# Side-chain substitutions in a minibinder against an NTF2 family protein

The target was a nuclear transport factor 2 family protein from Actinomycetes.

Target sequence: MEIASQEVIRVASDWIMAGHARNGPLLASLSEELDPLSVFTFASASNSNLTLQELLGHLTDVIPCPVTESKPSGFQEGDLAWVVDNPNVDIPAAGKTSIRITVVLHRSGGEWRVVHGHLSEGVDHAEANLA

Starting minibinder: SETQEVINMLSAAYDKVKGEIEAAEKELAKAGGEDKKRVEAKLRRLKRKAQKIKTLLIIYLFGKPPN

The two are predicted to dock like this:
Amino acid sequence: MEIASQEVIRVASDWIMAGHARNGPLLASLSEELDPLSVFTFASASNSNLTLQELLGHLTDVIPCPVTESKPSGFQEGDLAWVVDNPNVDIPAAGKTSIRITVVLHRSGGEWRVVHGHLSEGVDHAEANLA
Amino acid sequence: SETQEVINMLSAAYDKVKGEIEAAEKELAKAGGEDKKRVEAKLRRLKRKAQKIKTLLIIYLFGKPPN
């Protein structure tokens, strides 16, 4: 188990930034595509995971959300890695919002690509206690 | 898109509640006695509504819309 390499961190960061900038072509190039069996999943606050194609379609439907204070860090073991980040995103009306992101990467053919992303909002403990 | 239209509607709703929160905060600063408890309850309700709208915004911006 080692600290994630600069390359792993760069791929993870570029993937995160592409998603929030709604840059579908870049996000796709950094994501692992195995046809016909997709291994990619994206999880968020919704009740079902997205495939890569569903995520790419979603990016065409919504505006960008600028990211600030991104400080990704992670670990790797062989051809697997994971990276965590706690950036802020600027969402319409509500503004600066803290989110937590985990990205899982796999190396194949000498290239690191994302196989899984998970995005969760951070909520204040008092606000999370909803009746 | 339909998704973006919902995001726009939720954003407008959030802005309205934010204005109501700001008004309630000003009212709280002037409140005394019995009125203070009433305004505090109103402020808690408004903040909870704002959080619910924010959660929906996040769902639509980053995930699969609810059915």
């Amino acid at each position: 188990m080692e600290i994630a390499s600069q390359e792993v961190i760069r791929v993870a960061s570029d993937w995160i930034m592409a998603g929030h900038a709604r840059n579908g072509p870049l996000l796709a190039s950094l994501s692992e595509e195995l046809d016909p069996l997709s291994v990619f999943t994206f999880a968020s606050a919704s009740n079902s995971n997205l495939t890569l194609q569903e995520l790419l379609g979603h990016l065409t439907d919504v505006i960008p959300c600028p990211v600030t204070e991104s400080k990704p860090s992670g670990f790797q073991e062989g051809d697997l890695a994971w990276v965590v980040d706690n950036p802020n995103v600027d969402i319409p009306a509500a503004g600066k919002t803290s989110i937590r992101i985990t990205v899982v990467l796999h190396r194949s053919g000498g290239e690191w690509r994302v196989v899984h992303g998970h995005l969760s909002e951070g909520v204040d403990h008092a606000e999370a206690n909803l009746a | 898109s339909e998704t973006q239209e919902v995001i726009n509607m939720l954003s407008a709703a959030y802005d309205k509640v934010k204005g109501e929160i700001e008004a309630a905060e000003k009212e709280l600063a002037k409140a005394g006695g019995e009125d203070k408890k009433r305004v505090e309850a109103k402020l808690r309700r408004l903040k909870r509504k704002a959080q619910k709208i924010k959660t929906l915004l996040i769902i639509y911006l980053f995930g699969k819309p609810p059915n």

All structures and binding effects here were predicted by building and evaluating computer models, and none was measured.

## F62W

Replacing binder F62 with tryptophan left predicted binding essentially unchanged, and the starting design remained the current lead. Near the end of the second helix, F62 lay against target H20, C65, V89, I91 and L119, with its backbone hydrogen-bonded to S44. Tryptophan lost C65 and S44 but reached F42 and hydrogen-bonded to H20, while binder G63 gained a backbone bond to target H58. Gains and losses apparently balanced.

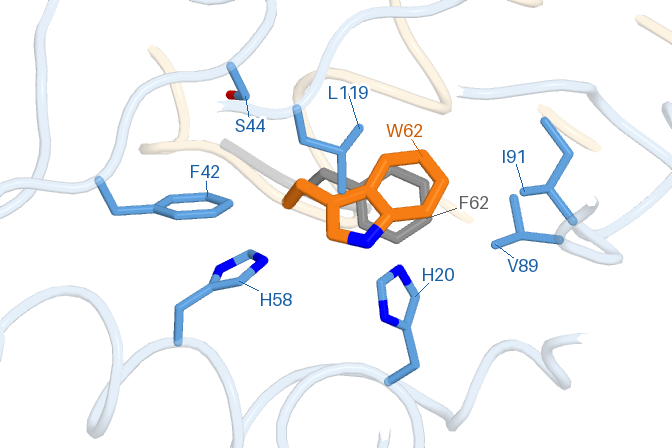
F62W beside target H20, F42, V89, I91 and L119, with the old side chain gray, the new one orange and target residues blue. These views use one predicted model apiece and draw its polar contacts as dashes; the discussion ignores those that don't recur across predictions.

## K64G

K64G, in the binder's C-terminal loop, was predicted to be tolerated but was not kept. The lysine had touched target L50 and made a backbone hydrogen bond to S46, whereas glycine only grazed H58. Those contacts seemed dispensable.

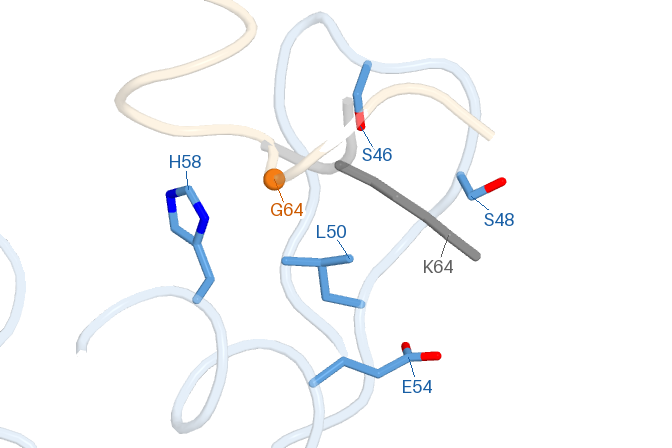
K64G near target S46, L50 and H58.

## F62A

The F62A variant ranked about level with the current lead, which stayed in place. Alanine gave up the ring's contacts and merely brushed the nearby target surface. The hydrogen bonds from binder K54 to target T97 and from binder Y60 to target H58 also disappeared, while binder Q51 gained one to target E121. The contacts do not explain why so much loss cost so little.

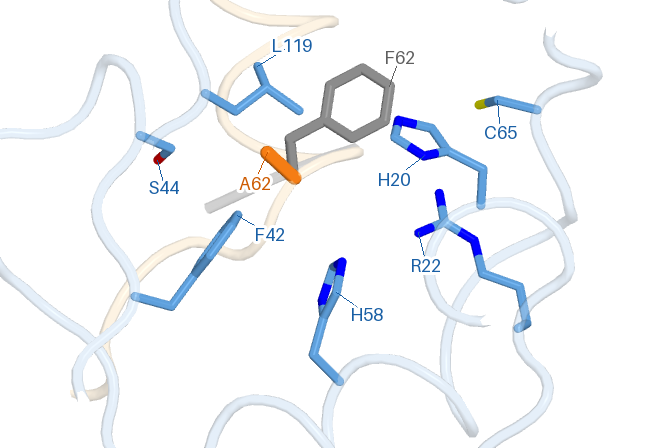
F62A among target H20, F42, S44, H58, C65 and L119.

## Q51Y

Q51Y, in the second helix, had a neutral predicted effect and was set aside. Glutamine had been at the fringe of target E121, V123 and E127, and tyrosine settled against E127. Extra bulk without a complementary charge appeared to offer little beside these glutamates.

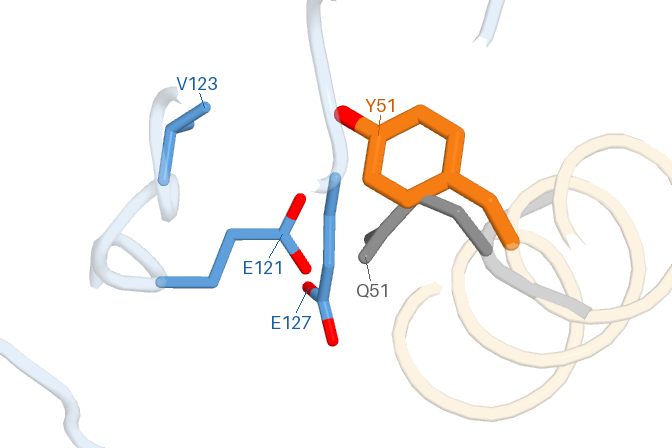
Q51Y beside target E121, V123 and E127.

## K54N

K54N, also in the second helix, was predicted to impair binding and was dropped. Lysine had stretched along target I91, A94 and T97 and hydrogen-bonded to T97. The variant could not be reliably placed on the target, but the shorter, uncharged asparagine plausibly lacked the reach for those contacts.

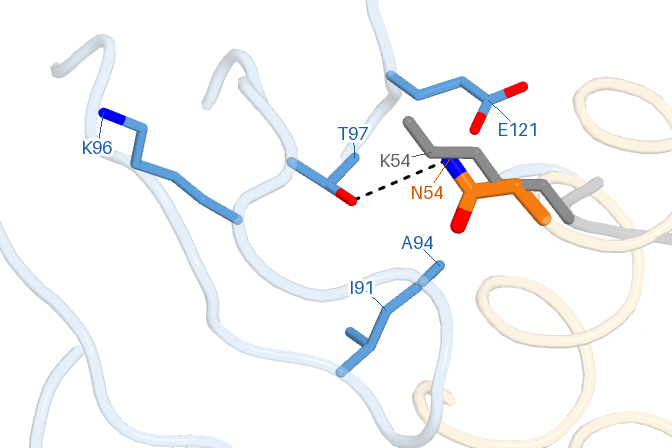
K54N near target I91, A94, T97 and E121.

## Y14N

Predicted binding fell sharply with Y14N, so the current lead was retained. In the first helix, the tyrosine had covered target loop residues A93 and A94. The variant's binding arrangement was uncertain, though a small amide would be a poor substitute for a broad ring over two methyl groups.

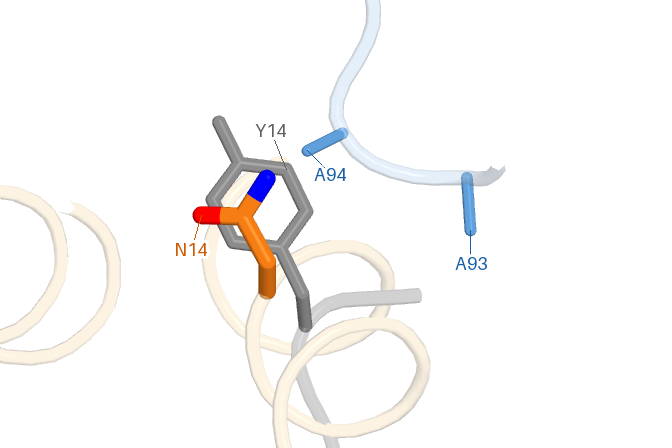
Y14N next to target A93 and A94.

## Y14Q

Y14Q ranked worse than the current lead and was discarded. It too yielded no trustworthy complex. Glutamine's extra methylene may have softened the loss relative to asparagine, but apparently could not replace the ring over target A93 and A94.

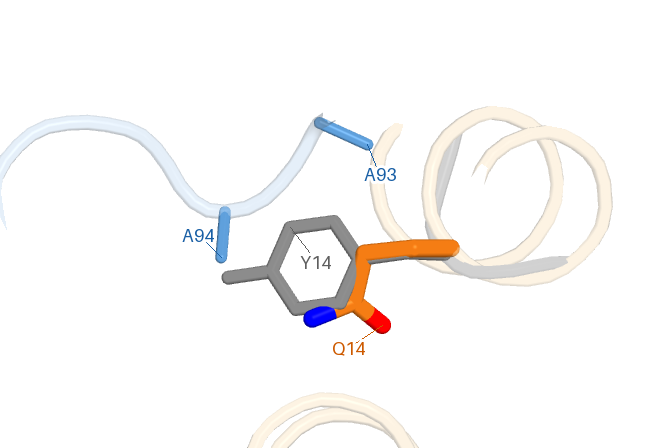
Y14Q next to target A93 and A94.

## K54E

The predicted effect of K54E was strongly negative, and it was rejected. With no dependable model of the complex, the fate of the lysine's contacts with target I91, A94 and T97 was unclear. Repulsion from nearby target E121 could explain why glutamate fared worse than asparagine.

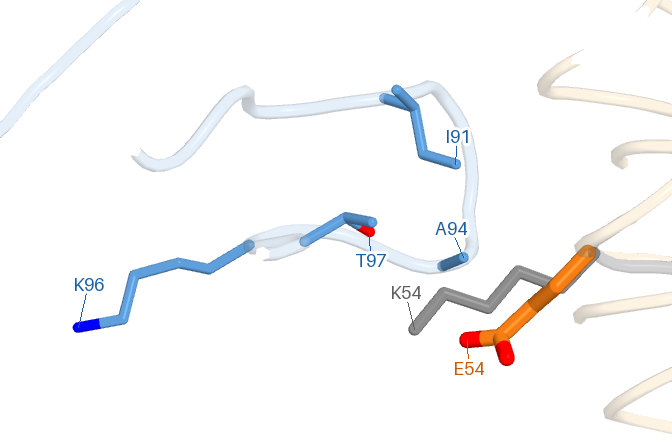
K54E laid onto the earlier design's pose, near target I91, A94 and T97.

## R48I

With R48I in the second helix, predicted binding was about the same, and arginine was kept. Contact shifted from target L130 to A131, and binder Q51 gained a hydrogen bond to target E121. This spot beside the target's C-terminus did not seem to need a charge.

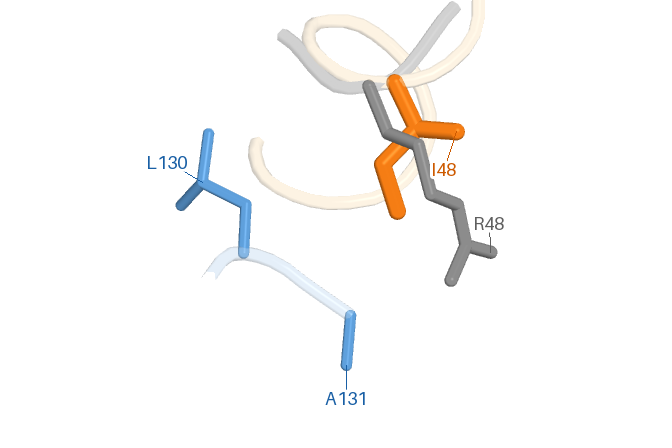
R48I beside target L130 and A131.

## L57A

L57A was predicted to be very damaging and was not carried forward. This second-helix leucine had only skimmed target I91 and P92, yet the variant had no reliable bound position. Such light contacts do not explain the loss, although leucine may also have supported the binder's own fold.

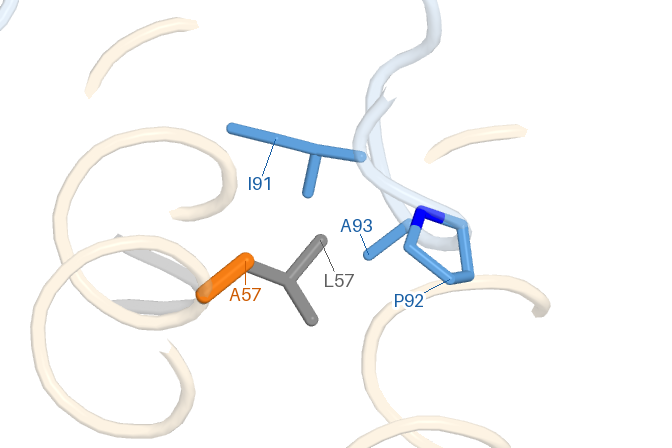
L57A near target I91, P92 and A93.

## Q51R

Q51R improved predicted binding and became the current lead. Where glutamine had made only glancing contact, arginine formed a salt bridge with target E121, while binder F62 lost touch with target V89. A long, positive side chain probably suited this acidic patch in a way that neutral glutamine and tyrosine did not.

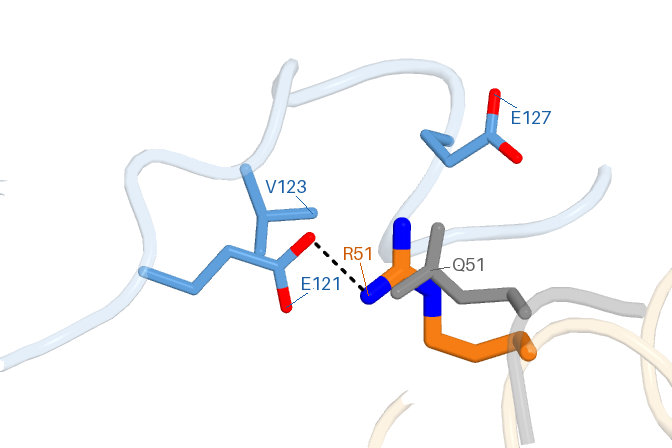
Q51R facing target E121, V123 and E127.

## S11A

Added to Q51R, S11A was predicted to be advantageous, and the double variant became the current lead. Serine in the first helix had hardly reached target P92 and A93. Alanine nestled against P92, and binder R51 gained contact with target E127. A methyl group likely matched the nonpolar proline better than a hydroxyl, and alanine also favors helices.

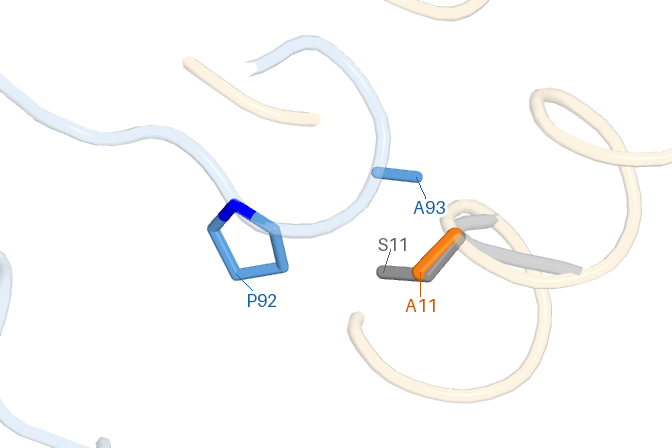
S11A beside target P92 and A93.

## Y14Q with Q51R and S11A

On this background, Y14Q reduced predicted binding and was again discarded. This time the complex could be modelled: glutamine kept contact with target A93 but lost A94. That supported the idea that the ring's breadth mattered.

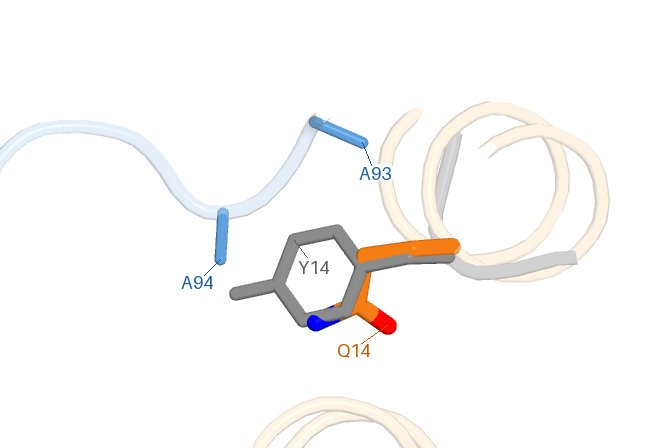
Y14Q beside target A93 and A94.

## I58N

The second-helix substitution I58N ranked far worse, leaving the current lead in place. Isoleucine had rested against target E121, and asparagine kept that contact and added a hydrogen bond. However, the first helix appeared to slip. Binder T3, A11 and Y14 lost target V62, P92 and A93, respectively, while binder A11 moved onto target A93 and A94 and binder K18 bonded to the A94 backbone. The new hydrogen bonds apparently could not repay the lost nonpolar bulk and altered fit.

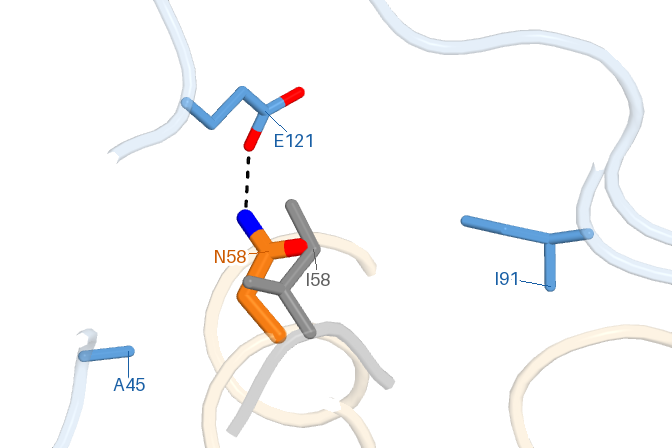
I58N among target A45, I91 and E121.

## F62Y

The predicted effect of F62Y was positive, and it joined Q51R and S11A in the current lead. Tyrosine kept target H20 and L119, reached F42 and hydrogen-bonded to H20, giving up C65, V89, I91 and the backbone bond to S44. Tryptophan had also bonded to H20 without benefit, so that bond alone was an incomplete explanation. Tyrosine's smaller ring may have fitted better, or the intervening substitutions may have changed the setting.

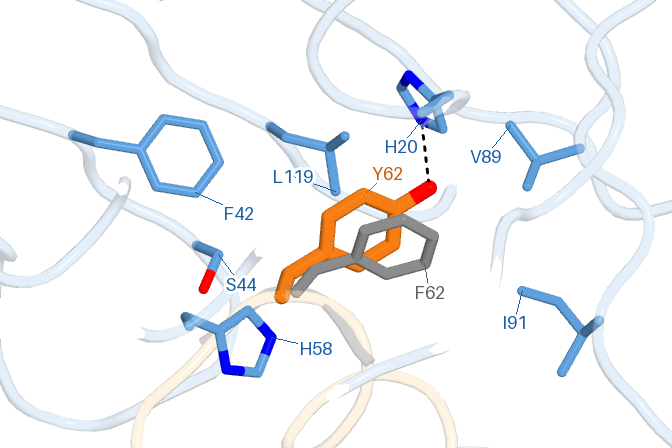
F62Y among target H20, F42, V89, I91 and L119.

## K54E with Q51R, S11A and F62Y

Here K54E was predicted to impair binding severely, and lysine stayed. In the current lead, K54 touched target A94, hydrogen-bonded to T97 and formed a salt bridge with E121. Glutamate kept a hydrogen bond to T97 but lay against E121, like charge against like. The first helix's contacts also shifted as they had with I58N. Losing the charge pairing was the likely cause.

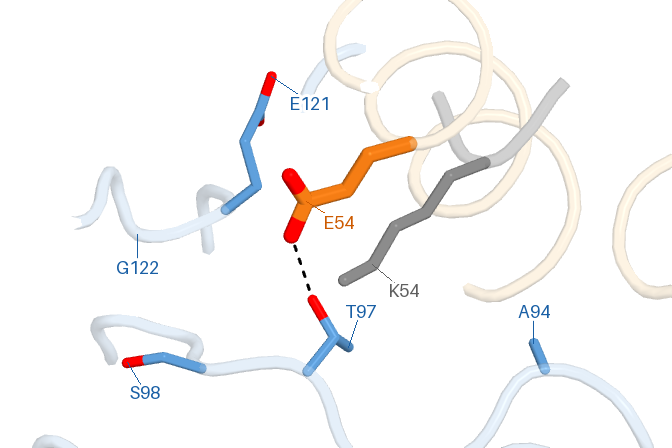
K54E near target A94, T97 and E121.

## L57Y

L57Y greatly reduced predicted binding and was not adopted. Leucine had sat against target I91. Tyrosine kept I91, added P92 and hydrogen-bonded to the P92 backbone, but binder L61 lost its contact with P92 and its backbone bond to target R22. The larger ring may have displaced L61. Together with L57A, this suggested a narrow size preference.

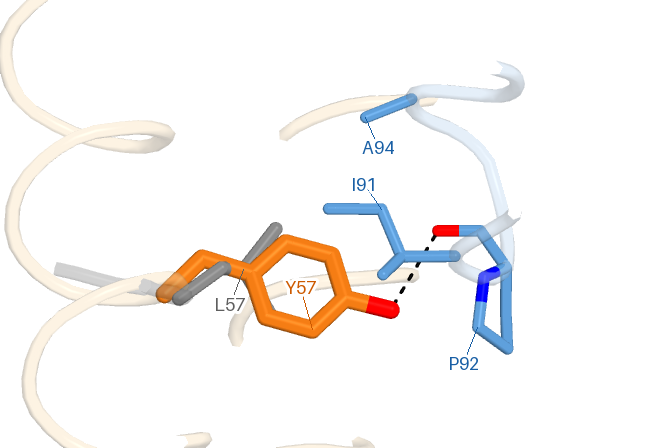
L57Y beside target I91, P92 and A94.

## The final design

The best design combined S11A, Q51R and F62Y. It ranked far better than the start in predicted binding, and its interface was modelled with confidence.

Final sequence: SETQEVINMLAAAYDKVKGEIEAAEKELAKAGGEDKKRVEAKLRRLKRKARKIKTLLIIYLYGKPPN

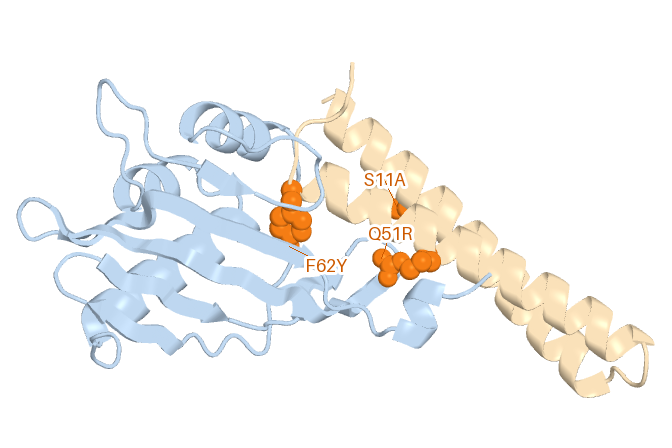
The final complex, with the target pale blue, the binder pale orange and side chains that differ from the start as orange spheres.

## What this target wants from a binder

The predictions favored long, positive side chains facing the target's acidic patch: binder R51 paired with target E121 and E127, and binder K54 with E121 and T97. Along the target's nonpolar I91–A94 stretch, they favored a small alanine at binder position 11, a broad ring at 14 and leucine at 57. Isoleucine was preferred at 58, beside target E121. Tyrosine did best at 62, against target H20, F42 and L119, though that position was forgiving, as were 48 and 64.

In the models, the binder's N-terminal residues also held target D61–I63, and binder Y60 and L61 made backbone bonds to target H58, but these positions were not varied.

The predictions argued against asparagine or glutamate at 54, amides at 14 or 58, and shrinking or enlarging L57. An added hydrogen bond was no guarantee of better predicted binding, especially when neighboring contacts were disturbed.